# Fitting an antibody to a NifU family Fe-S cluster assembly protein

How can a binder cover greasy side chains that lie among charged and polar ones, without taking water from a polar group and offering nothing in return? That is the problem posed by this patch of helices and loops on a bacterial SUF system NifU family Fe-S cluster assembly protein.

The target sequence is: MYKEEILEHFKNPRNKGVIEKPSVRVSVKNALCGDAITLTLAIRGDKIEDIKFSGIGCALVTASASLLTEHLKGKSVKILNDINDTFVLKLLGGEITPARIGCALLPLKALKQIKK

The starting antibody Fv is: VH: EVQLQESGPSLVKPSQTLSLTCSVTGDSLEFSFWSWIRKFPGNKLEYMGYIFSAGDTLYHPSLKSRISITRDTSKNQYYLQLNSVTTEDTATYYCARDVQDYWGQGTSVTVSS VL: DIVLTQSPATLSVTPGDSVSLSCRASQSVAAYLHWYQQKSHESPRLLIKYAIMLDSGIPSRFSGSGSGTDFTLSINSVETEDFGMYFCQQWNFTTGTFGGGTKLEIK

Predicted complex (target, then binder):
Amino acid sequence: MYKEEILEHFKNPRNKGVIEKPSVRVSVKNALCGDAITLTLAIRGDKIEDIKFSGIGCALVTASASLLTEHLKGKSVKILNDINDTFVLKLLGGEITPARIGCALLPLKALKQIKK
Amino acid sequence: EVQLQESGPSLVKPSQTLSLTCSVTGDSLEFSFWSWIRKFPGNKLEYMGYIFSAGDTLYHPSLKSRISITRDTSKNQYYLQLNSVTTEDTATYYCARDVQDYWGQGTSVTVSS
Amino acid sequence: DIVLTQSPATLSVTPGDSVSLSCRASQSVAAYLHWYQQKSHESPRLLIKYAIMLDSGIPSRFSGSGSGTDFTLSINSVETEDFGMYFCQQWNFTTGTFGGGTKLEIK
């Protein structure tokens, strides 16, 4: 059973959508389950002014993307160096099976493709 | 590259306070779990606790009355303080990050009169 | 408290053998089971995180499997550098527990 916060972010995802003229656009796919996510970011100076996600994914991908994008919005781009799997899994919480860890980390995988 | 290094005394007398420092390079203390773990004679490992974002701490229940983990972000160091030690606290002490992907080299501490 | 029981306590093998090391948890730990190697006079080294994820730089002959209460670390074709202690750990952002270890030694 997913933590109540995960279910809330799945049902009411924050930052869902696409930034039309983004500074950065990245996409990743989980070949095992077919989930895919695209992140678009609007970066001004060293700040992430806006970030949005879109794609096809299960509840866990959606909740992960919602939580992570909300955390990053308004932060310095330097935060991208500090975000790792432990941080994302802490944000999600709850009982995640080994088979679902890849889904939970899919938005992070997209973020890690952003070149500096 | 992230590196952790323990420092402190190798010998402490019973009833005294054990104080150790972990010096961190290559990472900020603000976003990861910064742990202390010890290995007793006989290869038994014990997770002692961590300090996390905003200074939040969590301690093993058996140590909660005697342990303190603190940090100094300006020096990029975090600390272990273990009060009222006994010979049973003799161990190698490690600092470590997160789901312990980085470990210090360890520092051997003997508690003896 | 969660108890992790590792078996066998000692495993004697010849280089080139394939082996499996067991870790059993007293209650479900979901995916939050991690595997470490520790050689004499060295710090522990993370091999597998979250039951199945190989850590960066770890040879592909290592793999993890299992979920909930029963977990396995597999080494396909043991090399001489693989001899040492292996520990499992449950850790999910609270206090963690280590197993008692399995010693992998040359036959």
């Amino acid at each position: 059973m997913y933590k109540e916060e995960i279910l809330e972010h799945f049902k009411n995802p924050r930052n869902k959508g696409v930034i039309e003229k983004p500074s950065v656009r990245v996409s990743v796919k989980n070949a095992l389950c077919g989930d895919a996510i695209t992140l678009t970011l609007a970066i001004r100076g060293d700040k992430i002014e806006d970030i949005k996600f879109s794609g096809i994914g299960c509840a866990l991908v959606t909740a992960s993307a919602s939580l992570l994008t909300e955390h990053l919005k308004g932060k310095s781009v330097k935060i991208l160096n500090d975000i790792n799997d432990t941080f994302v899994l802490k944000l999600l919480g709850g009982e995640i099976t080994p088979a679902r860890i890849g889904c939970a980390l899919l938005p992070l995988k997209a973020l890690k493709q952003i070149k500096k | 590259e992230v590196q952790l290094q323990e420092s402190g005394p190798s010998l402490v007398k019973p009833s005294q306070t054990l104080s150790l420092t972990c010096s961190v390079t290559g990472d900020s203390l603000e976003f990861s779990f910064w742990s202390w773990i010890r290995k007793f004679p006989g290869n038994k490992l014990e997770y002692m606790g961590y300090i996390f974002s905003a200074g939040d701490t969590l301690y093993h229940p058996s140590l909660k009355s005697r342990i303190s983990i603190t940090r100094d972000t300006s020096k990029n160091q975090y600390y272990l303080q273990l009060n009222s030690v006994t010979t049973e606290d003799t161990a190698t002490y490690y600092c470590a990050r997160d789901v312990q992907d980085y470990w210090g080299q360890g520092t051997s501490v003997t508690v003896s009169s | 408290d969660i108890v992790l029981t590792q078996s066998p306590a000692t495993l004697s093998v010849t280089p080139g053998d394939s082996v499996s090391l067991s870790c059993r948890a007293s209650q479900s730990v979901a995916a939050y089971l991690h595997w470490y190697q520790q050689k004499s006079h060295e710090s522990p080294r993370l091999l597998i995180k979250y039951a199945i994820m190989l850590d960066s730089g770890i040879p592909s002959r290592f793999s993890g499997s299992g979920s909930g209460t029963d977990f396995t670390l597999s080494i396909n074709s043991v090399e001489t550098e693989d001899f040492g202690m292996y520990f499992c750990q449950q850790w999910n952002f609270t206090t963690g527990t280590f197993g008692g270890g399995t010693k992998l030694e040359i036959k």

All structures and binding outcomes here are computed, not measured. Numbering is sequential along each chain and follows no antibody scheme. Each mutant is built from, and compared with, the best design so far, called the template.

## Light-chain Y50P/A51Q/F93I

Can the light-chain Y50P/A51Q/F93I mutant out-bind the starting template? No, it is predicted to fall far short.

In CDR-L2, Y50 lies against target D85, L89 and I101 and hydrogen-bonds to T86, while A51 touches target P98. In CDR-L3, F93 covers target T86, L89 and K90. The mutant cannot be placed reliably. Losing two aromatic rings is a plausible cause, but no swap can be blamed individually.

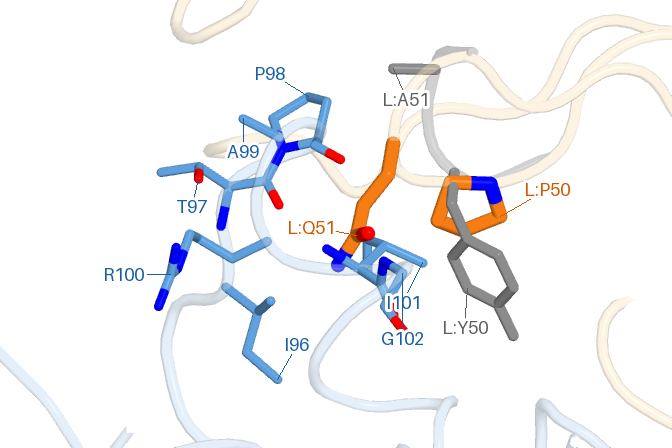
Light-chain Y50P/A51Q is overlaid on the template's pose near target P98 and I101, with old side chains gray, new ones orange and target residues blue. Throughout, dashed lines are the polar contacts of just the one model drawn; the discussion ignores those that don't recur across predictions.

## Heavy-chain S32R/R97Y with light-chain F93R

Does heavy-chain S32R/R97Y with light-chain F93R hold the target more firmly? No, far less firmly, by prediction.

Heavy-chain S32 and R97, in CDR-H1 and CDR-H3, only graze target N84. The likelier problem is light-chain F93R, which puts a positive charge where a ring meets target L89 and the positive K90, though no dependable model confirms this.

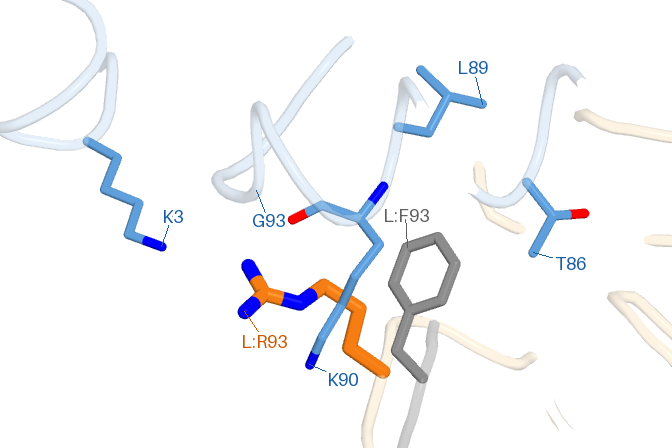
Light-chain F93R is overlaid on the template's pose beside target T86, L89 and K90.

## Light-chain A30W/F93E

Does light-chain A30W/F93E leave binding unchanged? No, predicted binding drops sharply.

A30 in CDR-L1 rests on target E95, where tryptophan may be too bulky. Glutamate at light-chain 93 could in principle pair with target K90, but it is a poor substitute for a nonpolar face. The new contacts remain uncertain.

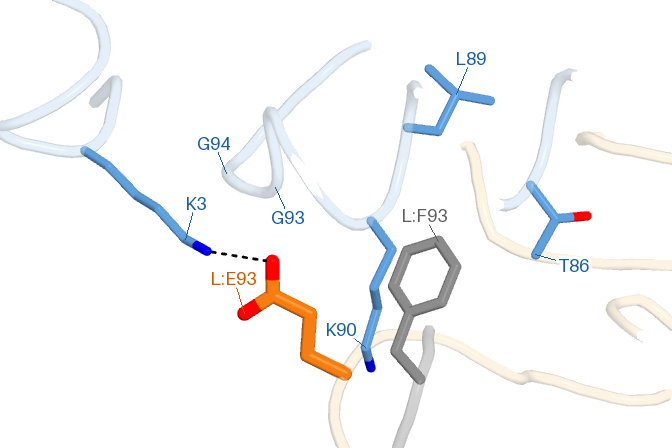
Light-chain F93E is shown with target T86, L89 and K90.

## Light-chain A31P

Would light-chain A31P bind better or worse than the template? Much worse, the prediction says.

A31 in CDR-L1 makes a backbone-to-backbone hydrogen bond with target I96 and touches T97, P98 and I101. Proline has no amide hydrogen and restricts the backbone, so it may disrupt this pairing. No trustworthy bound structure emerges.

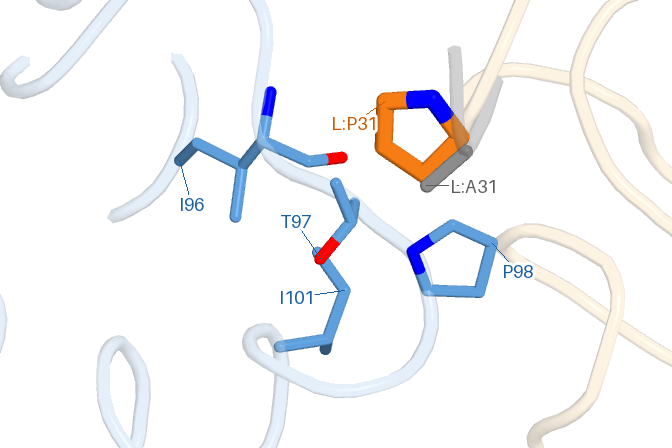
Light-chain A31P is shown beside target I96, T97, P98 and I101.

## Light-chain F93A

Would light-chain F93A make the binder better? Probably not; its computed binding looks far worse.

Alanine removes the ring that spans target T86, L89 and K90, leaving no convincing binding arrangement. Because this swap stands alone and adds neither bulk nor charge, it suggests that the ring's packing is itself important. That loss could also explain the earlier mutants that replace F93.

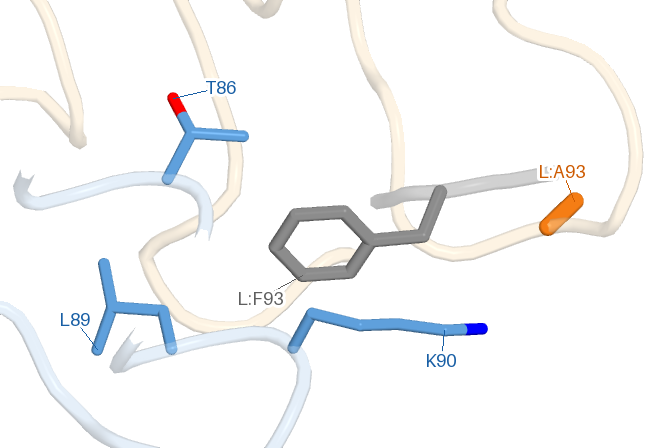
Light-chain F93A is overlaid on the template's pose near target T86, L89 and K90.

## Light-chain W91H

Does light-chain W91H damage the interface? Yes, predicted binding suffers badly.

W91 in CDR-L3 leans on target T86. The smaller, more polar histidine may cover it less well, or give less support to the antibody's own loops. With the mutant's placement unresolved, both ideas remain conjecture.

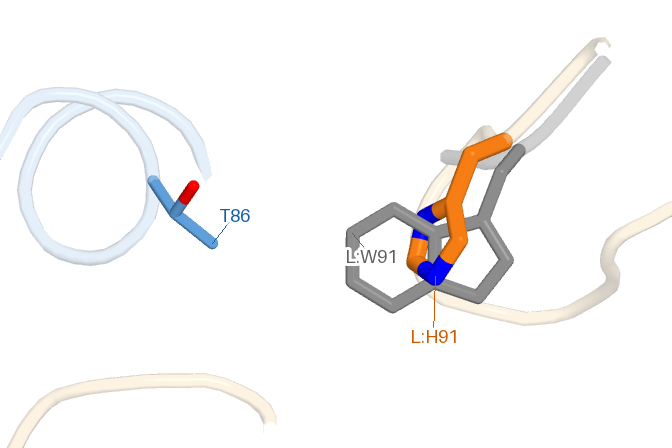
Light-chain W91H is shown next to target T86.

## Heavy-chain V99I with light-chain D55E

Can heavy-chain V99I with light-chain D55E out-bind the template? No, the prediction is roughly a tie.

In CDR-H3, isoleucine settles against target T86, which valine only brushes. Light-chain 55 has no steady target contact either way. Heavy-chain D98 gains a hydrogen bond to T86, and light-chain Y50 switches its bond from T86 to target D85. However, light-chain Y32 loses its bond to the target G94 backbone, and light-chain W91 leaves T86. Gains and losses may cancel, and the template stays.

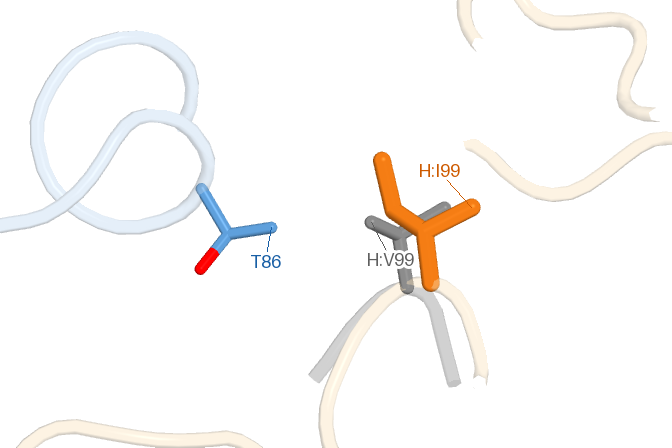
Heavy-chain V99I is shown next to target T86.

## Heavy-chain F52Y

Does heavy-chain F52Y leave the target more firmly bound? Yes, more firmly in the model.

This CDR-H2 ring lies along target K90 before and after. A hydroxyl may suit the polar surroundings of a lysine, but no new contact explains the gain. The mutant becomes the template.

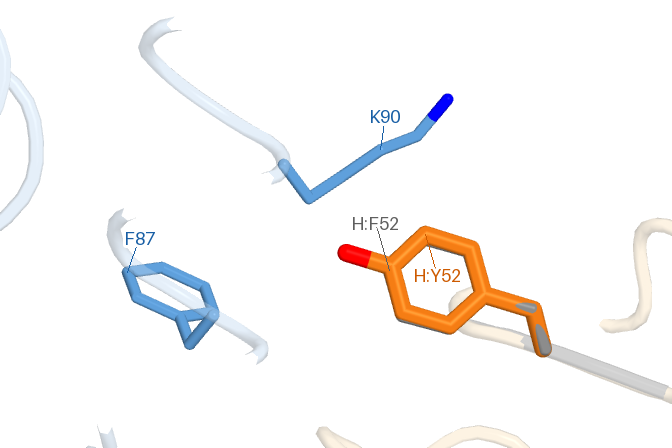
Heavy-chain F52Y is shown with target F87 and K90.

## Heavy-chain F31Y

Does heavy-chain F31Y leave binding unchanged? No, predicted binding goes up.

In CDR-H1, either ring meets target I79, D82 and F87, so the contacts do not account for the difference. Tyrosine may better match a patch that is partly greasy and partly charged. The swap is carried forward.

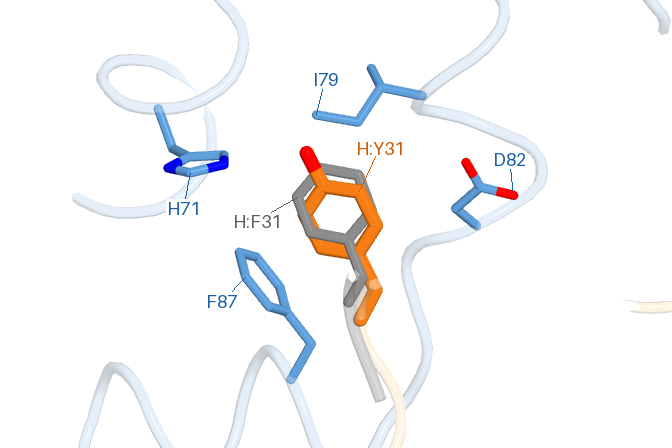
Heavy-chain F31Y is shown among target H71, I79, D82 and F87.

## Heavy-chain D98N with light-chain A31G

Would heavy-chain D98N with light-chain A31G bind better or worse? Better than the template, by prediction.

In CDR-H3, asparagine keeps the packing and hydrogen bond with target T86 but loses the bond to N84, which gains a backbone hydrogen bond with heavy-chain Y31. Light-chain G31 gives up packing against target T97, P98 and I101 yet keeps the backbone pairing with I96. Removing a charge near an acidic stretch may help, as may glycine's flexibility. Their effects cannot be separated, and both swaps enter the template.

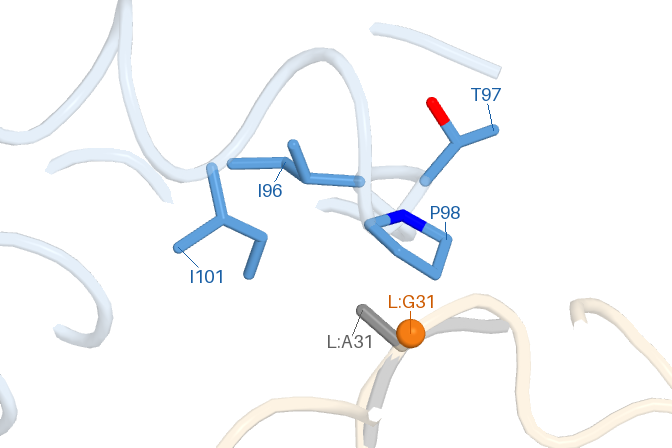
Light-chain A31G is shown beside target I96, T97, P98 and I101.

## Light-chain A30G

Would light-chain A30G improve the binder? Probably not; modelled binding looks unchanged.

Alanine's packing against target E95 gives way to a backbone hydrogen bond, and light-chain S28 also bonds to E95. Such bonds compete with water and may only repay the lost packing. The template keeps alanine.

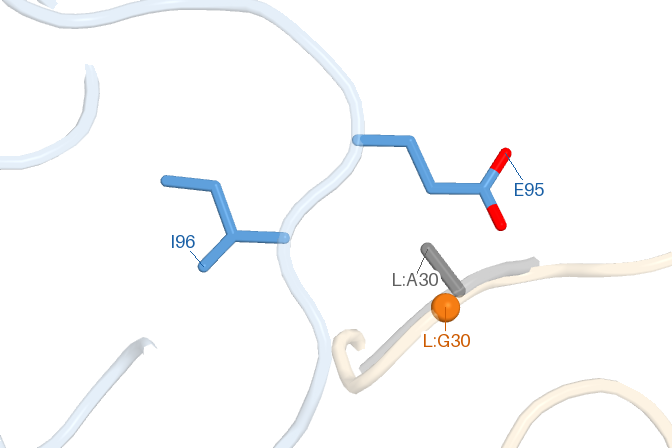
Light-chain A30G is shown with target E95 and I96.

## Heavy-chain S32L/F33I

Does heavy-chain S32L/F33I harm the interface? Yes, binding is expected to suffer greatly.

In CDR-H1, position 32 trades a hydrogen bond to target N84 for a greasy contact with the charged D82. Position 33 keeps target K90 but loses T86. Heavy-chain Y31 also loses its contacts with target N84 and F87, and heavy-chain N98 its bond to T86. New light-chain contacts with target D85, G94 and E95 apparently cannot compensate.

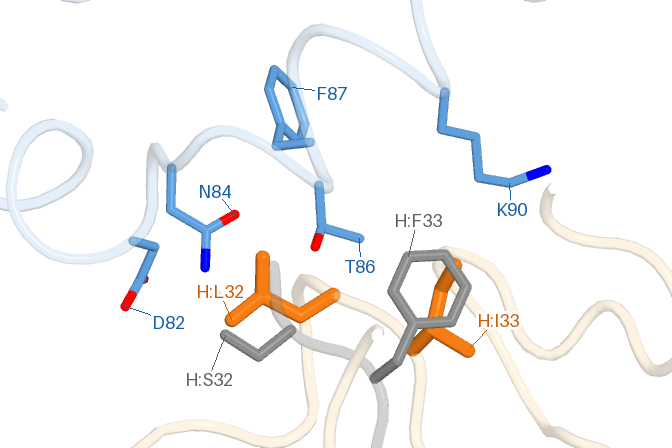
Heavy-chain S32L/F33I is shown with target D82, N84, T86 and K90.

## Heavy-chain N98G/V99R with light-chain I52N

Can heavy-chain N98G/V99R with light-chain I52N out-bind the template? No, its computed binding falls far short.

Heavy-chain N98 and V99 both press on target T86, with N98 adding a hydrogen bond, while light-chain I52 meets target P98. The mutant has no credible fit. Removing the amide, crowding T86 with arginine or offering P98 a polar neighbor could each contribute.

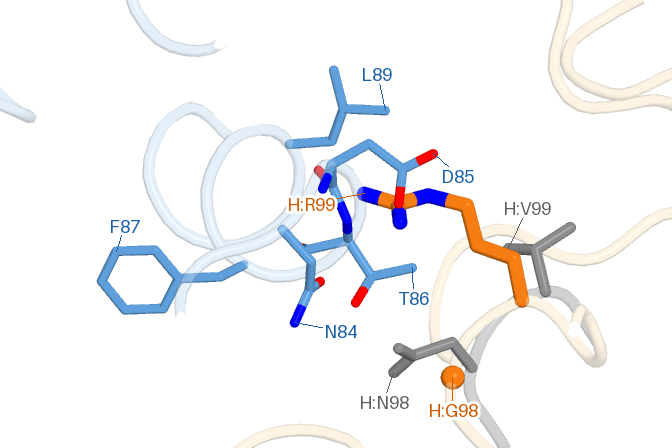
Heavy-chain N98G/V99R is overlaid on the template's pose near target N84, D85 and T86.

## Heavy-chain Y31F with light-chain A30S/F93S

Does heavy-chain Y31F with light-chain A30S/F93S grip the target more firmly? No, the predicted grip is far weaker.

Y31F undoes a favorable swap beside target I79, D82 and F87. The serines replace nonpolar contacts with target E95 and with T86, L89 and K90. The new geometry is uncertain, but light-chain F93A suggests that losing that ring could be enough.

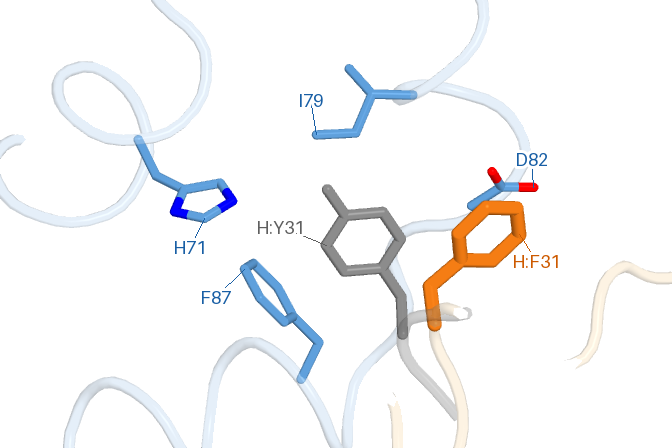
Heavy-chain Y31F is overlaid on the template's pose among target H71, I79, D82 and F87.

## Heavy-chain S32K/S53Y with light-chain Y32F

Does heavy-chain S32K/S53Y with light-chain Y32F leave binding unchanged? No, computed binding rises.

Heavy-chain 32 exchanges its hydrogen bond to target N84 for a salt bridge with D82, an acid that also lies near heavy-chain D27. Y53 in CDR-H2 only skims target H71 and F87, while heavy-chain Y31 gains contact with H71. Light-chain F32 nestles against target I96, which tyrosine hardly reaches. Charge pairing and closer packing may both contribute, and all three swaps are kept.

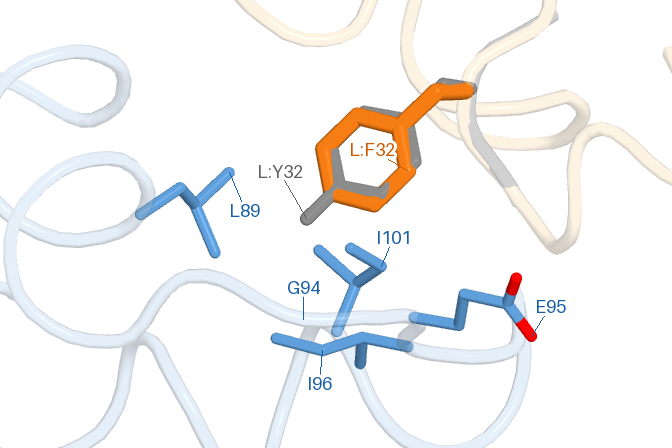
Light-chain Y32F is shown near target L89, G94 and I96.

## Heavy-chain D56E/L58R with light-chain T95S

Would heavy-chain D56E/L58R with light-chain T95S bind better or worse? Neither; the prediction is about the same.

None of the original residues touches the target steadily, and afterward only E56 in CDR-H2 does, forming a salt bridge with target K90. The cost of ordering and partly dehydrating the pair may offset its attraction. The template is unchanged.

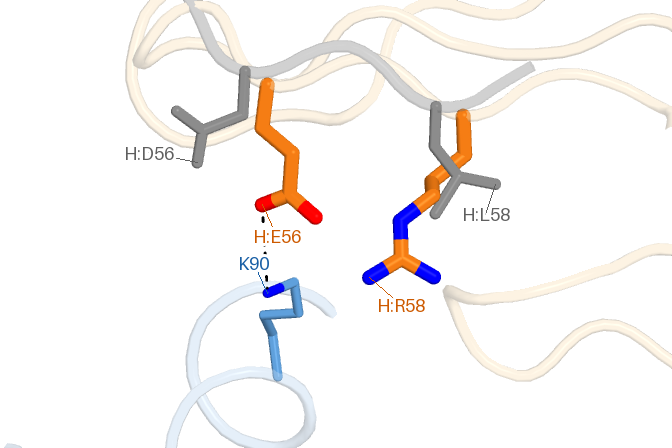
Heavy-chain D56E/L58R is shown with target K90.

## Heavy-chain Y31F/Y52Q with light-chain K49D

Would heavy-chain Y31F/Y52Q with light-chain K49D make a better binder? Probably not; it is predicted to be far worse.

The heavy-chain swaps remove the favored hydroxyl at 31 and the ring against target K90. Light-chain K49, a framework residue, forms a salt bridge with target D85, which aspartate would likely repel. Any of these could matter, and no reliable structure distinguishes them.

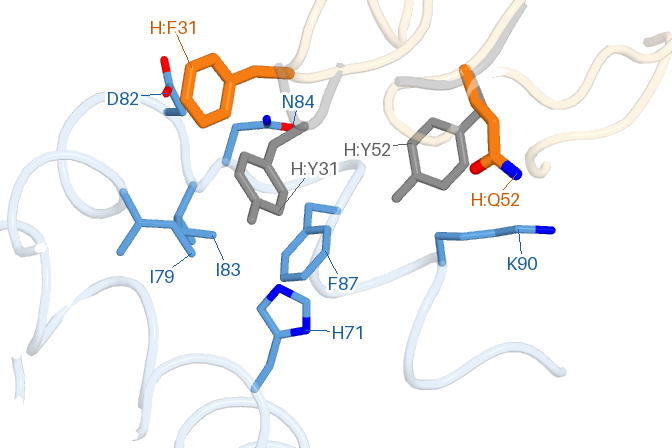
Heavy-chain Y31F/Y52Q is overlaid on the template's pose near target I79, D82, F87 and K90.

## Heavy-chain F33Y with light-chain A30T/F93Y

Does heavy-chain F33Y with light-chain A30T/F93Y damage the interface? Yes, modelled binding suffers severely.

Heavy-chain Y33 keeps target T86, but both it and heavy-chain Y52 lose K90. Light-chain T30 only grazes target E95, and light-chain F32 shifts from target I96 to L89 and G94. Light-chain Y93 retains its packing and adds a hydrogen bond to the target T86 backbone. Reduced packing around K90 may outweigh that gain, though no swap is isolated. None is kept.

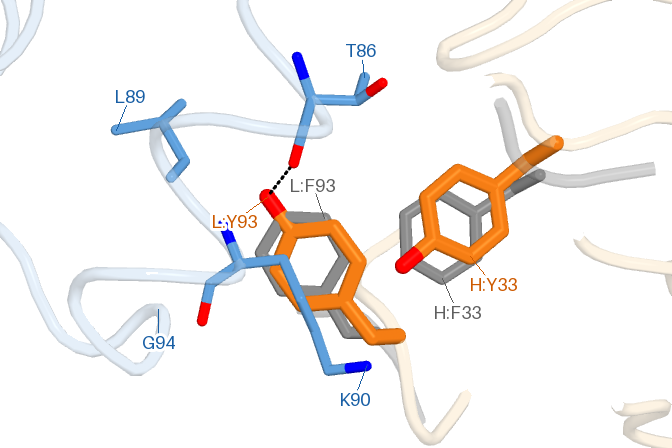
Light-chain F93Y and heavy-chain F33Y are shown with target T86, L89, K90 and G94.

## The resulting design

The best design carries heavy-chain F31Y/S32K/F52Y/S53Y/D98N and light-chain A31G/Y32F. It is predicted to bind far better than the start, and its interface is modelled with confidence.

Its sequence is: VH: EVQLQESGPSLVKPSQTLSLTCSVTGDSLEYKFWSWIRKFPGNKLEYMGYIYYAGDTLYHPSLKSRISITRDTSKNQYYLQLNSVTTEDTATYYCARNVQDYWGQGTSVTVSS VL: DIVLTQSPATLSVTPGDSVSLSCRASQSVAGFLHWYQQKSHESPRLLIKYAIMLDSGIPSRFSGSGSGTDFTLSINSVETEDFGMYFCQQWNFTTGTFGGGTKLEIK

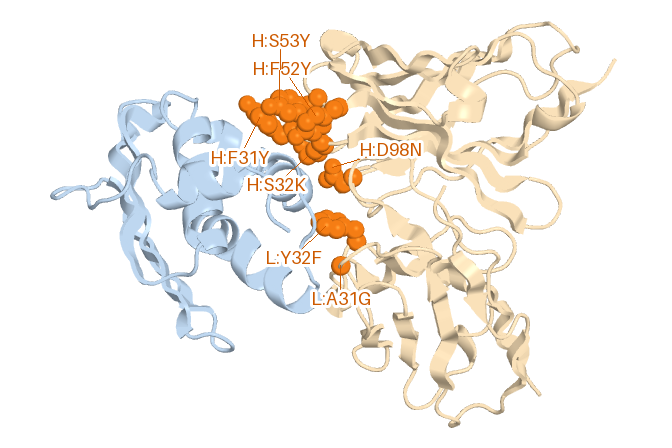
The whole final complex shows the target in pale blue and the binder in pale orange, with side chains that differ from the start as orange spheres.

## What this target wants from a binder

The predictions favor aromatic rings around target T86, L89 and K90: phenylalanine at light-chain 93 and heavy-chain 33, and tyrosine at heavy-chain 52 and light-chain 50. Heavy-chain N98 and V99 add a hydrogen bond and packing at T86. Tryptophan is favored over histidine at light-chain 91, although its direct contact does not persist.

Toward target I79 and F87, they favor tyrosine at heavy-chain 31. Lysines at heavy-chain 32 and light-chain 49 answer target D82 and D85, respectively. Along the target's E95 to P98 stretch, small residues at light-chain 30 and 31 allow backbone pairing, with nonpolar support from light-chain F32, A51 and I52.

The clearest predicted mistakes are removing the ring at light-chain 93, placing proline at light-chain 31 and putting histidine at light-chain 91. Combined swaps also caution against changing heavy-chain F33 or reversing the charge at light-chain 49. An added hydrogen bond or salt bridge does not by itself ensure better predicted binding, so preserve the central packing first.